Client: My target is a bacterial YdhG-like domain-containing protein: MTIIANYIRQQPQHQTQLTEIYQAILAVVPQETTEKIAYGMPTFYLNGNLVHFAAAKQHLGFYPTPSAIQRFSKELRPFKTSKGAIQFPYTQELPLSLIQEIVKFRVQENMKTGSH

The starting design is a 64-residue minibinder: SRYEYYFRFLLSGETDPDERRLLRQIIAAIERNGTTDPEVLAKYVDDPAQFYVAYGPVEDKYLN

Computed backbone of the complex, before any changes:
């Protein structure tokens, strides 16, 4: 059981949606991407912290860094956001395609250093 | 403040030296400036992008 799978198992509610976002992220990251806990949150790591997510009381928190929130600001208009956080209410289906596009953008950001 | 206690809790369980450094910078910034305004705090940390990630859960927790 991975460190993130263990986090999900320990949550009292919403394990299905937590598993959905976990699987959606895993499907679009490179094989060398690793998992850890950072700032108390499940974290994908690829040449630095990539994205984080966590169960909050009334929403799933997604933390893709400020650059991603700025880049996807139009697509994120239906959701509550701050500089570093996006809130996905548990009462709605997760926008898994949008989440995957955000993660792909973050992969490109973390991979830019030194390659060209 | 309750934000300061949250970051101290995170620091107590953190083992990554870079993340520990960020958490200590946040705590020190709160103590010295007497504020939890993220725009002020971001000026006193080495990694403002990661500061906004770390601050996000605190904002949610105290707005709940």
């Amino acid at each position: 059981m991975t460190i993130i799978a263990n986090y999900i198992r320990q949550q009292p509610q919403h394990q299905t949606q937590l598993t959905e976002i976990y699987q959606a992220i895993l499907a679009v990251v490179p094989q060398e991407t690793t998992e850890k806990i950072a700032y108390g949150m499940p974290t994908f790591y690829l040449n630095g912290n990539l994205v984080h997510f966590a169960a909050a009381k009334q929403h799933l928190g997604f933390y893709p860094t400020p650059s991603a929130i700025q880049r996807f600001s139009k697509e994120l208009r239906p959701f509550k956001t701050s500089k570093g956080a996006i809130q996905f209410p548990y009462t709605q289906e997760l926008p898994l395609s949008l989440i995957q596009e955000i993660v792909k953008f973050r992969v490109q950001e973390n991979m830019k250093t030194g390659s060209h | 403040s309750r934000y300061e206690y949250y970051f101290r809790f995170l620091l107590s369980g953190e083992t990554d030296p870079d993340e520990r450094r960020l958490l200590r910078q946040i705590i020190a910034a709160i103590e010295r400036n007497g504020t939890t305004d993220p725009e002020v705090l971001a000026k006193y940390v080495d990694d403002p992008a990661q500061f906004y990630v770390a601050y996000g859960p605190v904002e949610d927790k105290y707005l709940n």

Where do they meet?

Consultant: The site spans target strands bearing Lys36, Met41, His52, His59 and Tyr63, loops bearing Tyr39, Asn49, Thr65 and Lys83, and the helical Pro66. The binder lays its fourth helix across this surface, while its first two helices approach Tyr39. All the structures and outcomes we discuss are computed predictions, plausible but unconfirmed by experiment.

Client: Each design modifies the best so far, the parent sequence. What about Leu22Val with Glu59Arg? In the binder, Leu22 in helix 2 rests against target Tyr39, and Glu59 in helix 4 grazes target Ser82.

Consultant: The pair is predicted to be advantageous and enters the parent sequence. Val22 and Arg59 make much the same contacts, so the gain is unexplained, and neither can be credited alone.

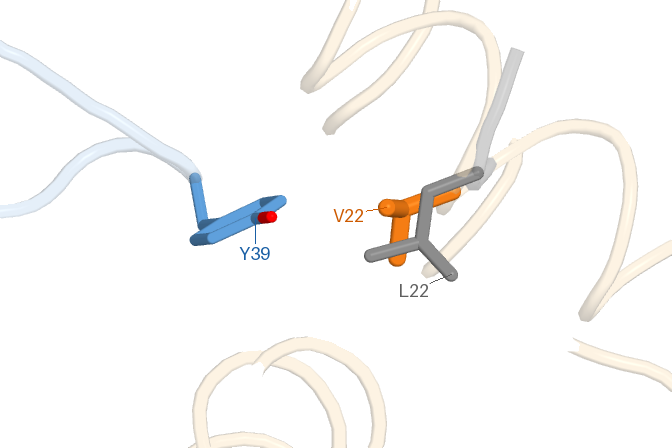
Leu22Val beside target Tyr39, with the old side chain gray, the new one orange and target residues blue. These views use one predicted model apiece and draw its polar contacts as dashes; the text follows the consensus of the predictions, so the two can differ.

Client: Binder Ala54, in helix 4, also lies against target Tyr39. What does Ala54Gly do?

Consultant: It is predicted to be severely damaging. Glycine hardly reaches the ring, so the alanine methyl probably supplies useful packing, besides favoring a helix.

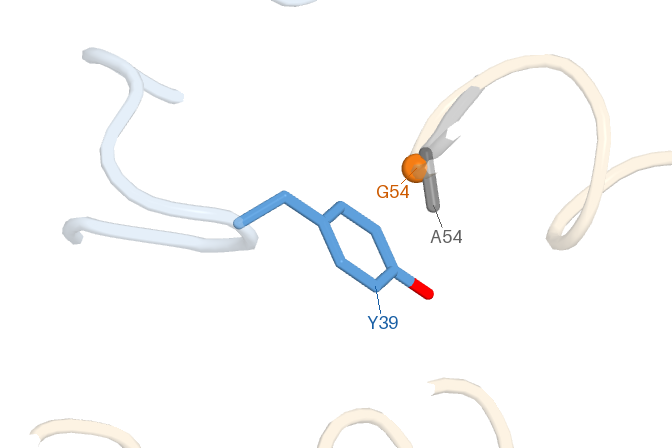
Ala54Gly beside target Tyr39.

Client: And Asp60Leu? This helix 4 aspartate sits against target His59 and Gln87, hydrogen bonding to both.

Consultant: That substitution is predicted to be damaging. Leucine keeps only a contact with Gln87, and its inability to accept those hydrogen bonds is the likely cost.

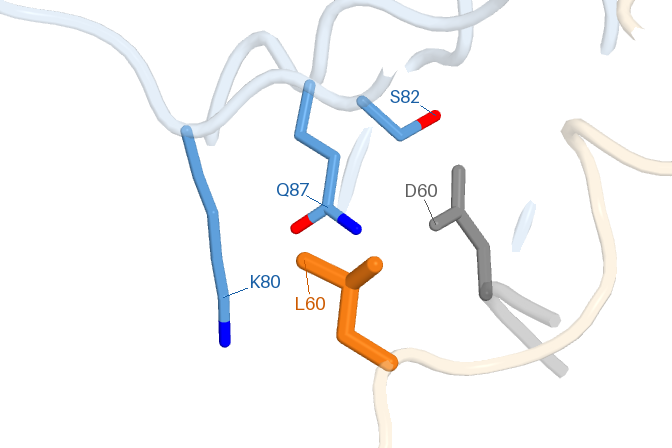
Asp60Leu with target Lys80, Ser82 and Gln87, the old binder overlaid on the new pose.

Client: Tyr52Thr replaces a helix 4 ring that leans on target Pro66 and Lys83. How does it fare?

Consultant: The prediction is that it is highly damaging. Threonine still touches both, but binder Val53 loses target Thr65, and new contacts from binder Gln50 and Arg59 do not compensate. A small, branched side chain probably cannot replace the ring's broad surface.

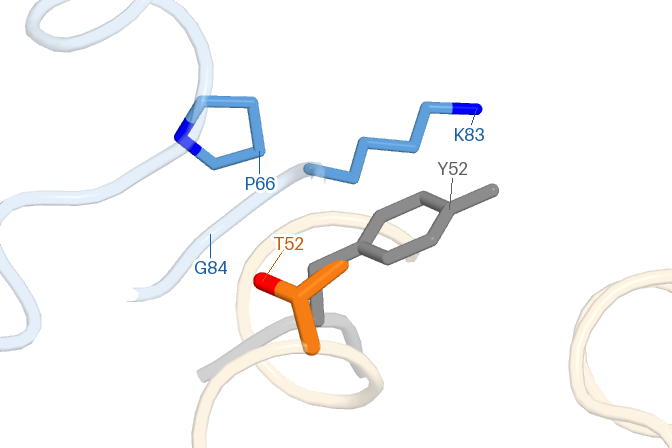
Tyr52Thr with target Pro66, Lys83 and Gly84.

Client: What about Glu19Asn in helix 2? The glutamate forms a salt bridge with target Lys36, hydrogen bonds to Asn49 and touches Ala38 and Tyr39.

Consultant: This is predicted to be advantageous, and it joins the parent sequence. Asn19 gives up Lys36 and Ala38, keeps the other contacts and adds a hydrogen bond to Tyr39. The shorter amide seems better placed between Tyr39 and Asn49.

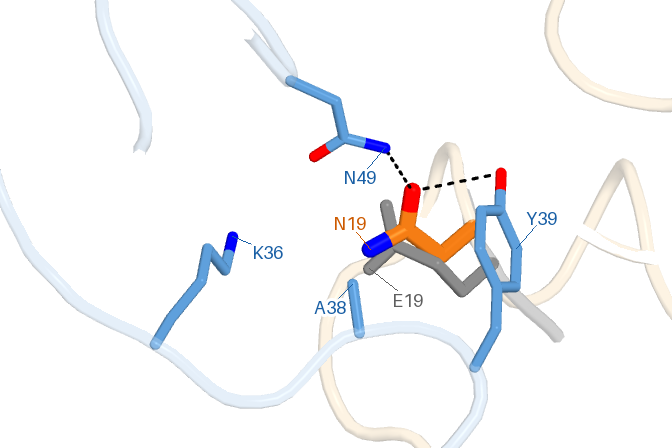
Glu19Asn with target Lys36, Ala38, Tyr39 and Asn49.

Client: Suppose that asparagine, bonded to target Tyr39 and Asn49, changes again, as Asn19Trp?

Consultant: Tryptophan there is predicted to be very damaging. It lies against Tyr39 but makes neither hydrogen bond, suggesting that polar pairing matters more here than bulk.

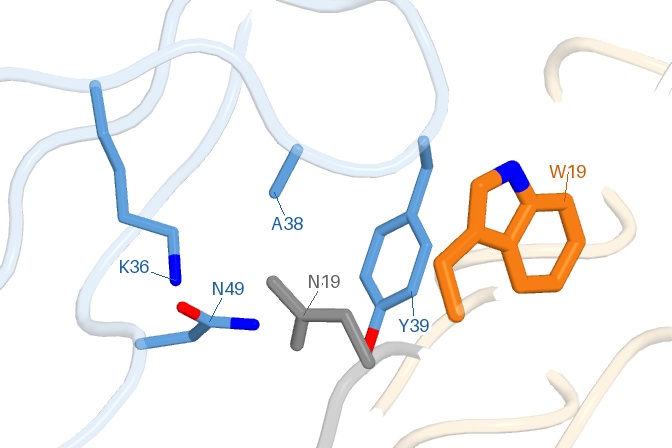
Asn19Trp with target Lys36, Ala38, Tyr39 and Asn49.

Client: Binder Glu14, in the loop after helix 1, hydrogen bonds to the backbone of target Tyr39. What follows from Glu14Arg?

Consultant: A strongly damaging effect is predicted. Arginine finds no stable partner, the binder shifts, and its Gln50 loses packing against target Asn49. The carboxylate presumably accepts a backbone hydrogen bond, which arginine's side chain cannot do.

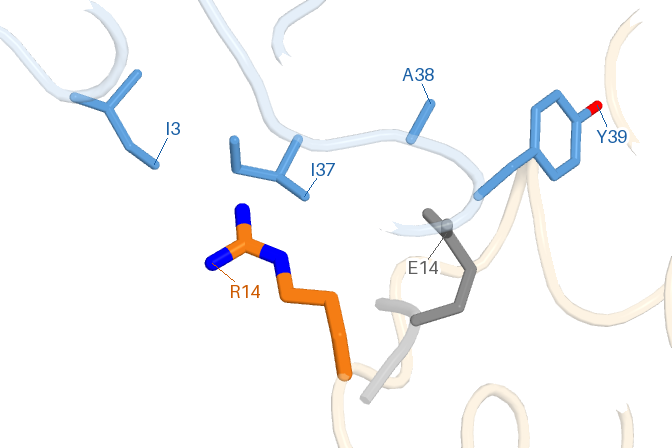
Glu14Arg with target Ile3, Ile37, Ala38 and Tyr39.

Client: How about Leu10Met with Val53Ile? Binder Leu10 in helix 1 touches target Tyr39, and Val53 in helix 4 nestles among target Tyr39, His52 and Thr65.

Consultant: Together they are predicted to be damaging. Both keep their partners, but binder Gln50 loses packing against target Asn49, and binder Asp60 its hydrogen bond to target Tyr63. Altered packing may disturb the fourth helix, though either substitution could be responsible.

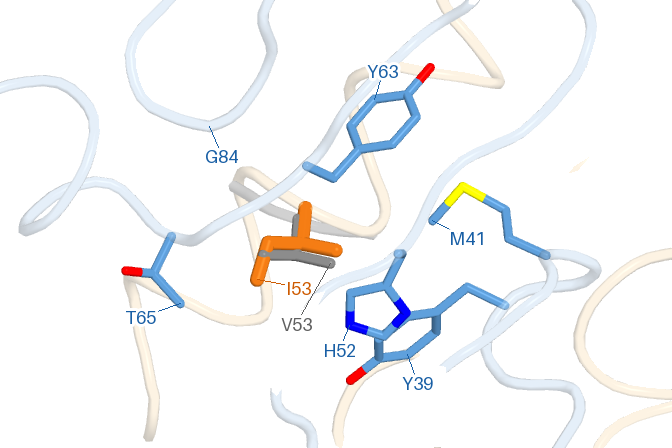
Val53Ile among target Tyr39, His52, Tyr63 and Thr65.

Client: Binder Ala49, in helix 4, only brushes target Pro66. What does Ala49Tyr bring?

Consultant: It is predicted to be damaging, even though tyrosine settles against target Pro66 and Ser67. The contacts do not explain this result.

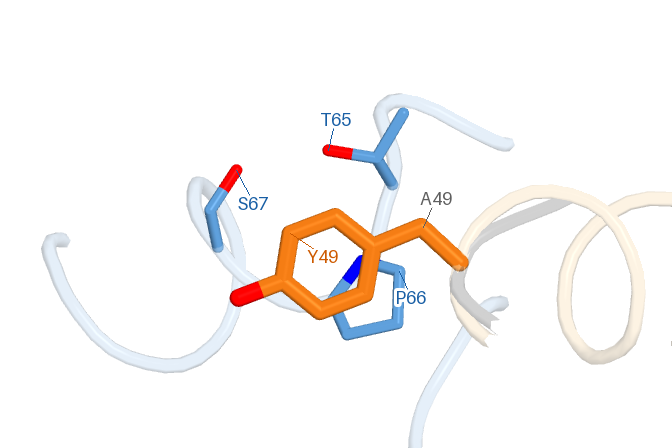
Ala49Tyr with target Thr65, Pro66 and Ser67.

Client: And Asp16Trp, where the binder's loop aspartate forms a salt bridge with target Lys36?

Consultant: That is predicted to be severely damaging. Tryptophan makes no lasting contact, the binder moves, and its Asp60 loses hydrogen bonds to target His59 and Tyr63. The salt bridge probably helps position the whole binder.

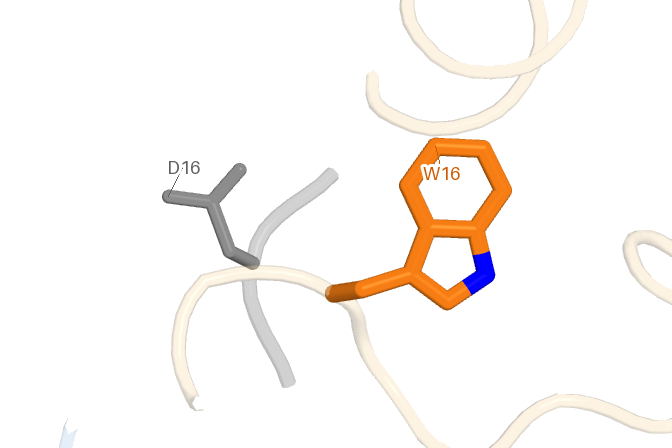
Asp16Trp, with the old binder overlaid on the new pose.

Client: Back at the binder methyl facing target Tyr39, what about Ala54Thr?

Consultant: Threonine is predicted to be highly damaging. It still meets Tyr39, but binder Gln50 loses packing against target Asn49. Taken with the glycine design, this suggests a space sized for alanine, whose helical preference may also help.

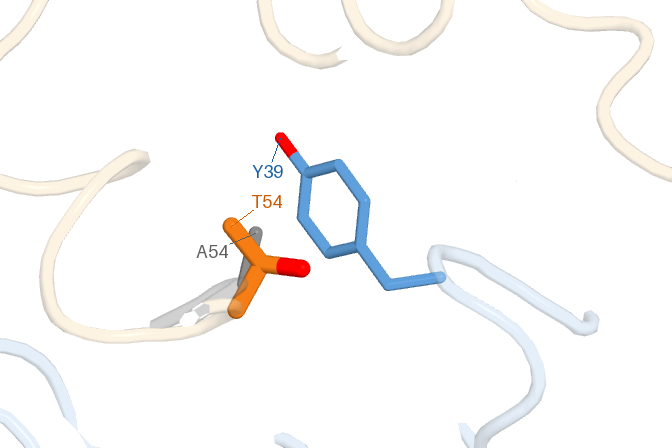
Ala54Thr beside target Tyr39.

Client: Another design combines Val53Leu and Asn64Ile. The valine contacts target Tyr39, His52 and Thr65, while the binder's terminal asparagine has no regular partner.

Consultant: The combination is predicted to be very damaging. Leu53 additionally reaches target Tyr63, Ile64 stays unengaged, and binder Asp60 loses its hydrogen bond to target His59. Crowding by leucine is plausible, but its effect is not isolated.

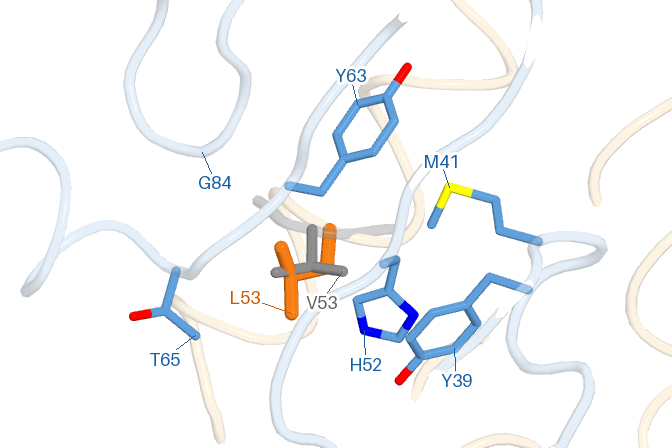
Val53Leu among target Tyr39, His52, Tyr63 and Thr65.

Client: Binder Pro57, within helix 4, rests on target Met41 and Tyr63. What happens with Pro57Ala?

Consultant: Alanine is predicted to be advantageous and is carried into the parent sequence. It touches only Met41. Binder Arg59 gains a hydrogen bond to target Ser82, while Asp60 loses one to target His59. Removing proline may relieve strain in the helix.

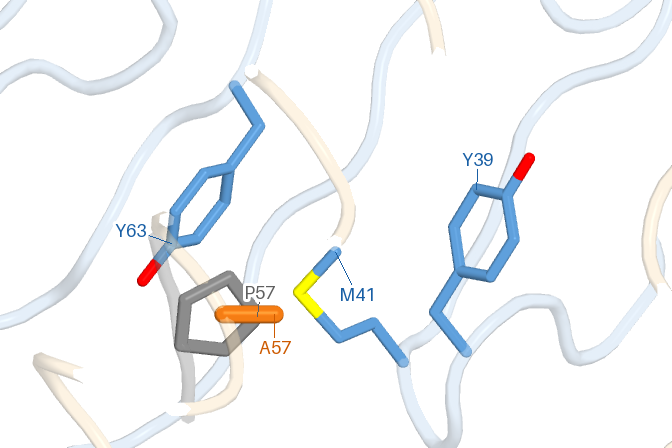
Pro57Ala with target Tyr39, Met41 and Tyr63.

Client: What of Leu23Val with Gln50Leu? Binder Leu23 in helix 2 touches target Tyr39. Gln50 in helix 4 lies against target Asn49 and hydrogen bonds to it and to Tyr39.

Consultant: This pair is predicted to be strongly damaging. Val23 and Leu50 keep their packing partners, but both hydrogen bonds disappear, and binder Val22 leaves Tyr39. Either the missing amide or looser packing around the ring could be to blame.

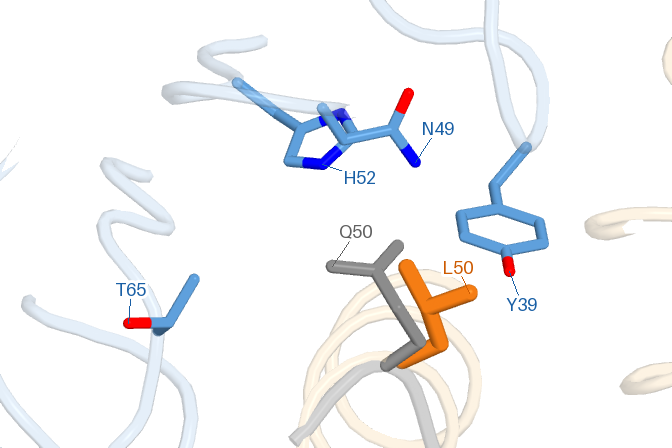
Gln50Leu with target Tyr39, Asn49, His52 and Thr65.

Client: And Gly56Asp? This helix 4 glycine just skims target Tyr63.

Consultant: It is predicted to be tolerated, essentially neutral, so the parent sequence keeps glycine. Aspartate hydrogen bonds to target Ser82 and the backbone of Gly84 and Ala85, and binder Ala57 and Lys61 gain contacts too. The cost of stripping water from the carboxylate may cancel these gains.

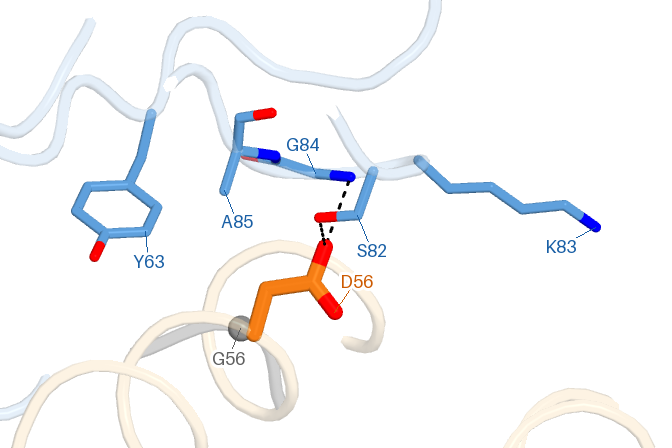
Gly56Asp with target Tyr63, Ser82, Gly84 and Ala85.

Client: Returning to the loop glutamate bonded to the backbone of target Tyr39, how does Glu14Leu do?

Consultant: A damaging effect is predicted. Leucine merely grazes target Ile37, although binder Val53 gains contact with target Tyr63. As with arginine, the lost backbone hydrogen bond is the likely cause.

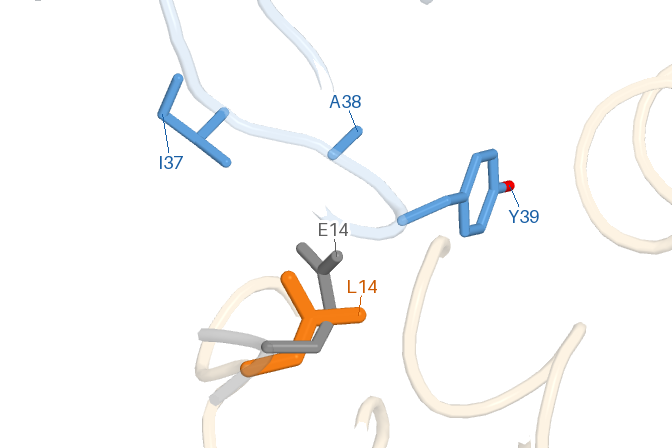
Glu14Leu with target Ile37, Ala38 and Tyr39.

Client: What about Val53Tyr alone, at the valine among target Tyr39, His52 and Thr65?

Consultant: It is predicted to be severely damaging. The ring keeps those partners and adds target Tyr63, but binder Asp60 no longer rests against target His59. All the designs enlarging Val53 disturb Asp60, suggesting that bulk here displaces the helix.

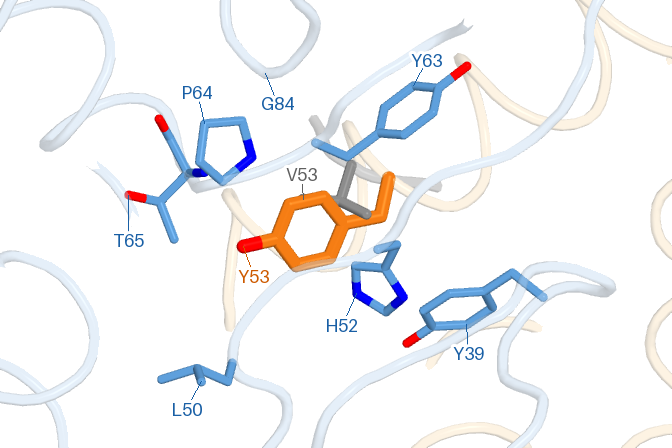
Val53Tyr among target Tyr39, His52, Tyr63 and Thr65.

Client: Which design comes out best overall?

Consultant: The one carrying Glu19Asn, Leu22Val, Pro57Ala and Glu59Arg. It is predicted to be far better than the start, with a confidently modelled interface: SRYEYYFRFLLSGETDPDNRRVLRQIIAAIERNGTTDPEVLAKYVDDPAQFYVAYGAVRDKYLN

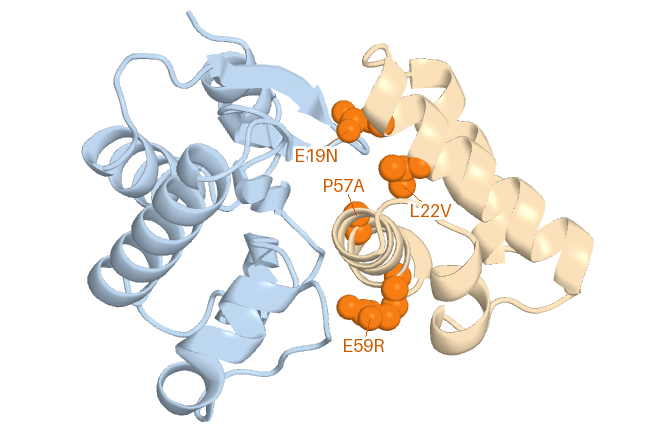
The final complex, with the target pale blue, the binder pale orange and the substituted side chains as orange spheres.

Client: So what does this target want from a binder?

Consultant: The predictions favor surrounding target Tyr39 with closely fitted aliphatic side chains: binder Leu10, Val22, Leu23, Val53 and Ala54. Position 54 prefers alanine to glycine or threonine, and position 53 appears to need something compact. Binder position 52 favors a broad ring against target Pro66 and Lys83, and position 57 prefers alanine to proline beside target Met41.

Around that core, they favor specific polar partners. These are binder Asn19 for target Tyr39 and Asn49, Glu14 for the Tyr39 backbone, Asp16 for target Lys36, and Asp60 near target His59 and Tyr63. Binder Gln50 and Arg59 also form hydrogen bonds, though their individual worth is uncertain.

The predictions argue against trading these polar contacts for hydrophobic bulk, reversing the charge at position 14, or enlarging positions 49 and 53 simply to touch more of the target.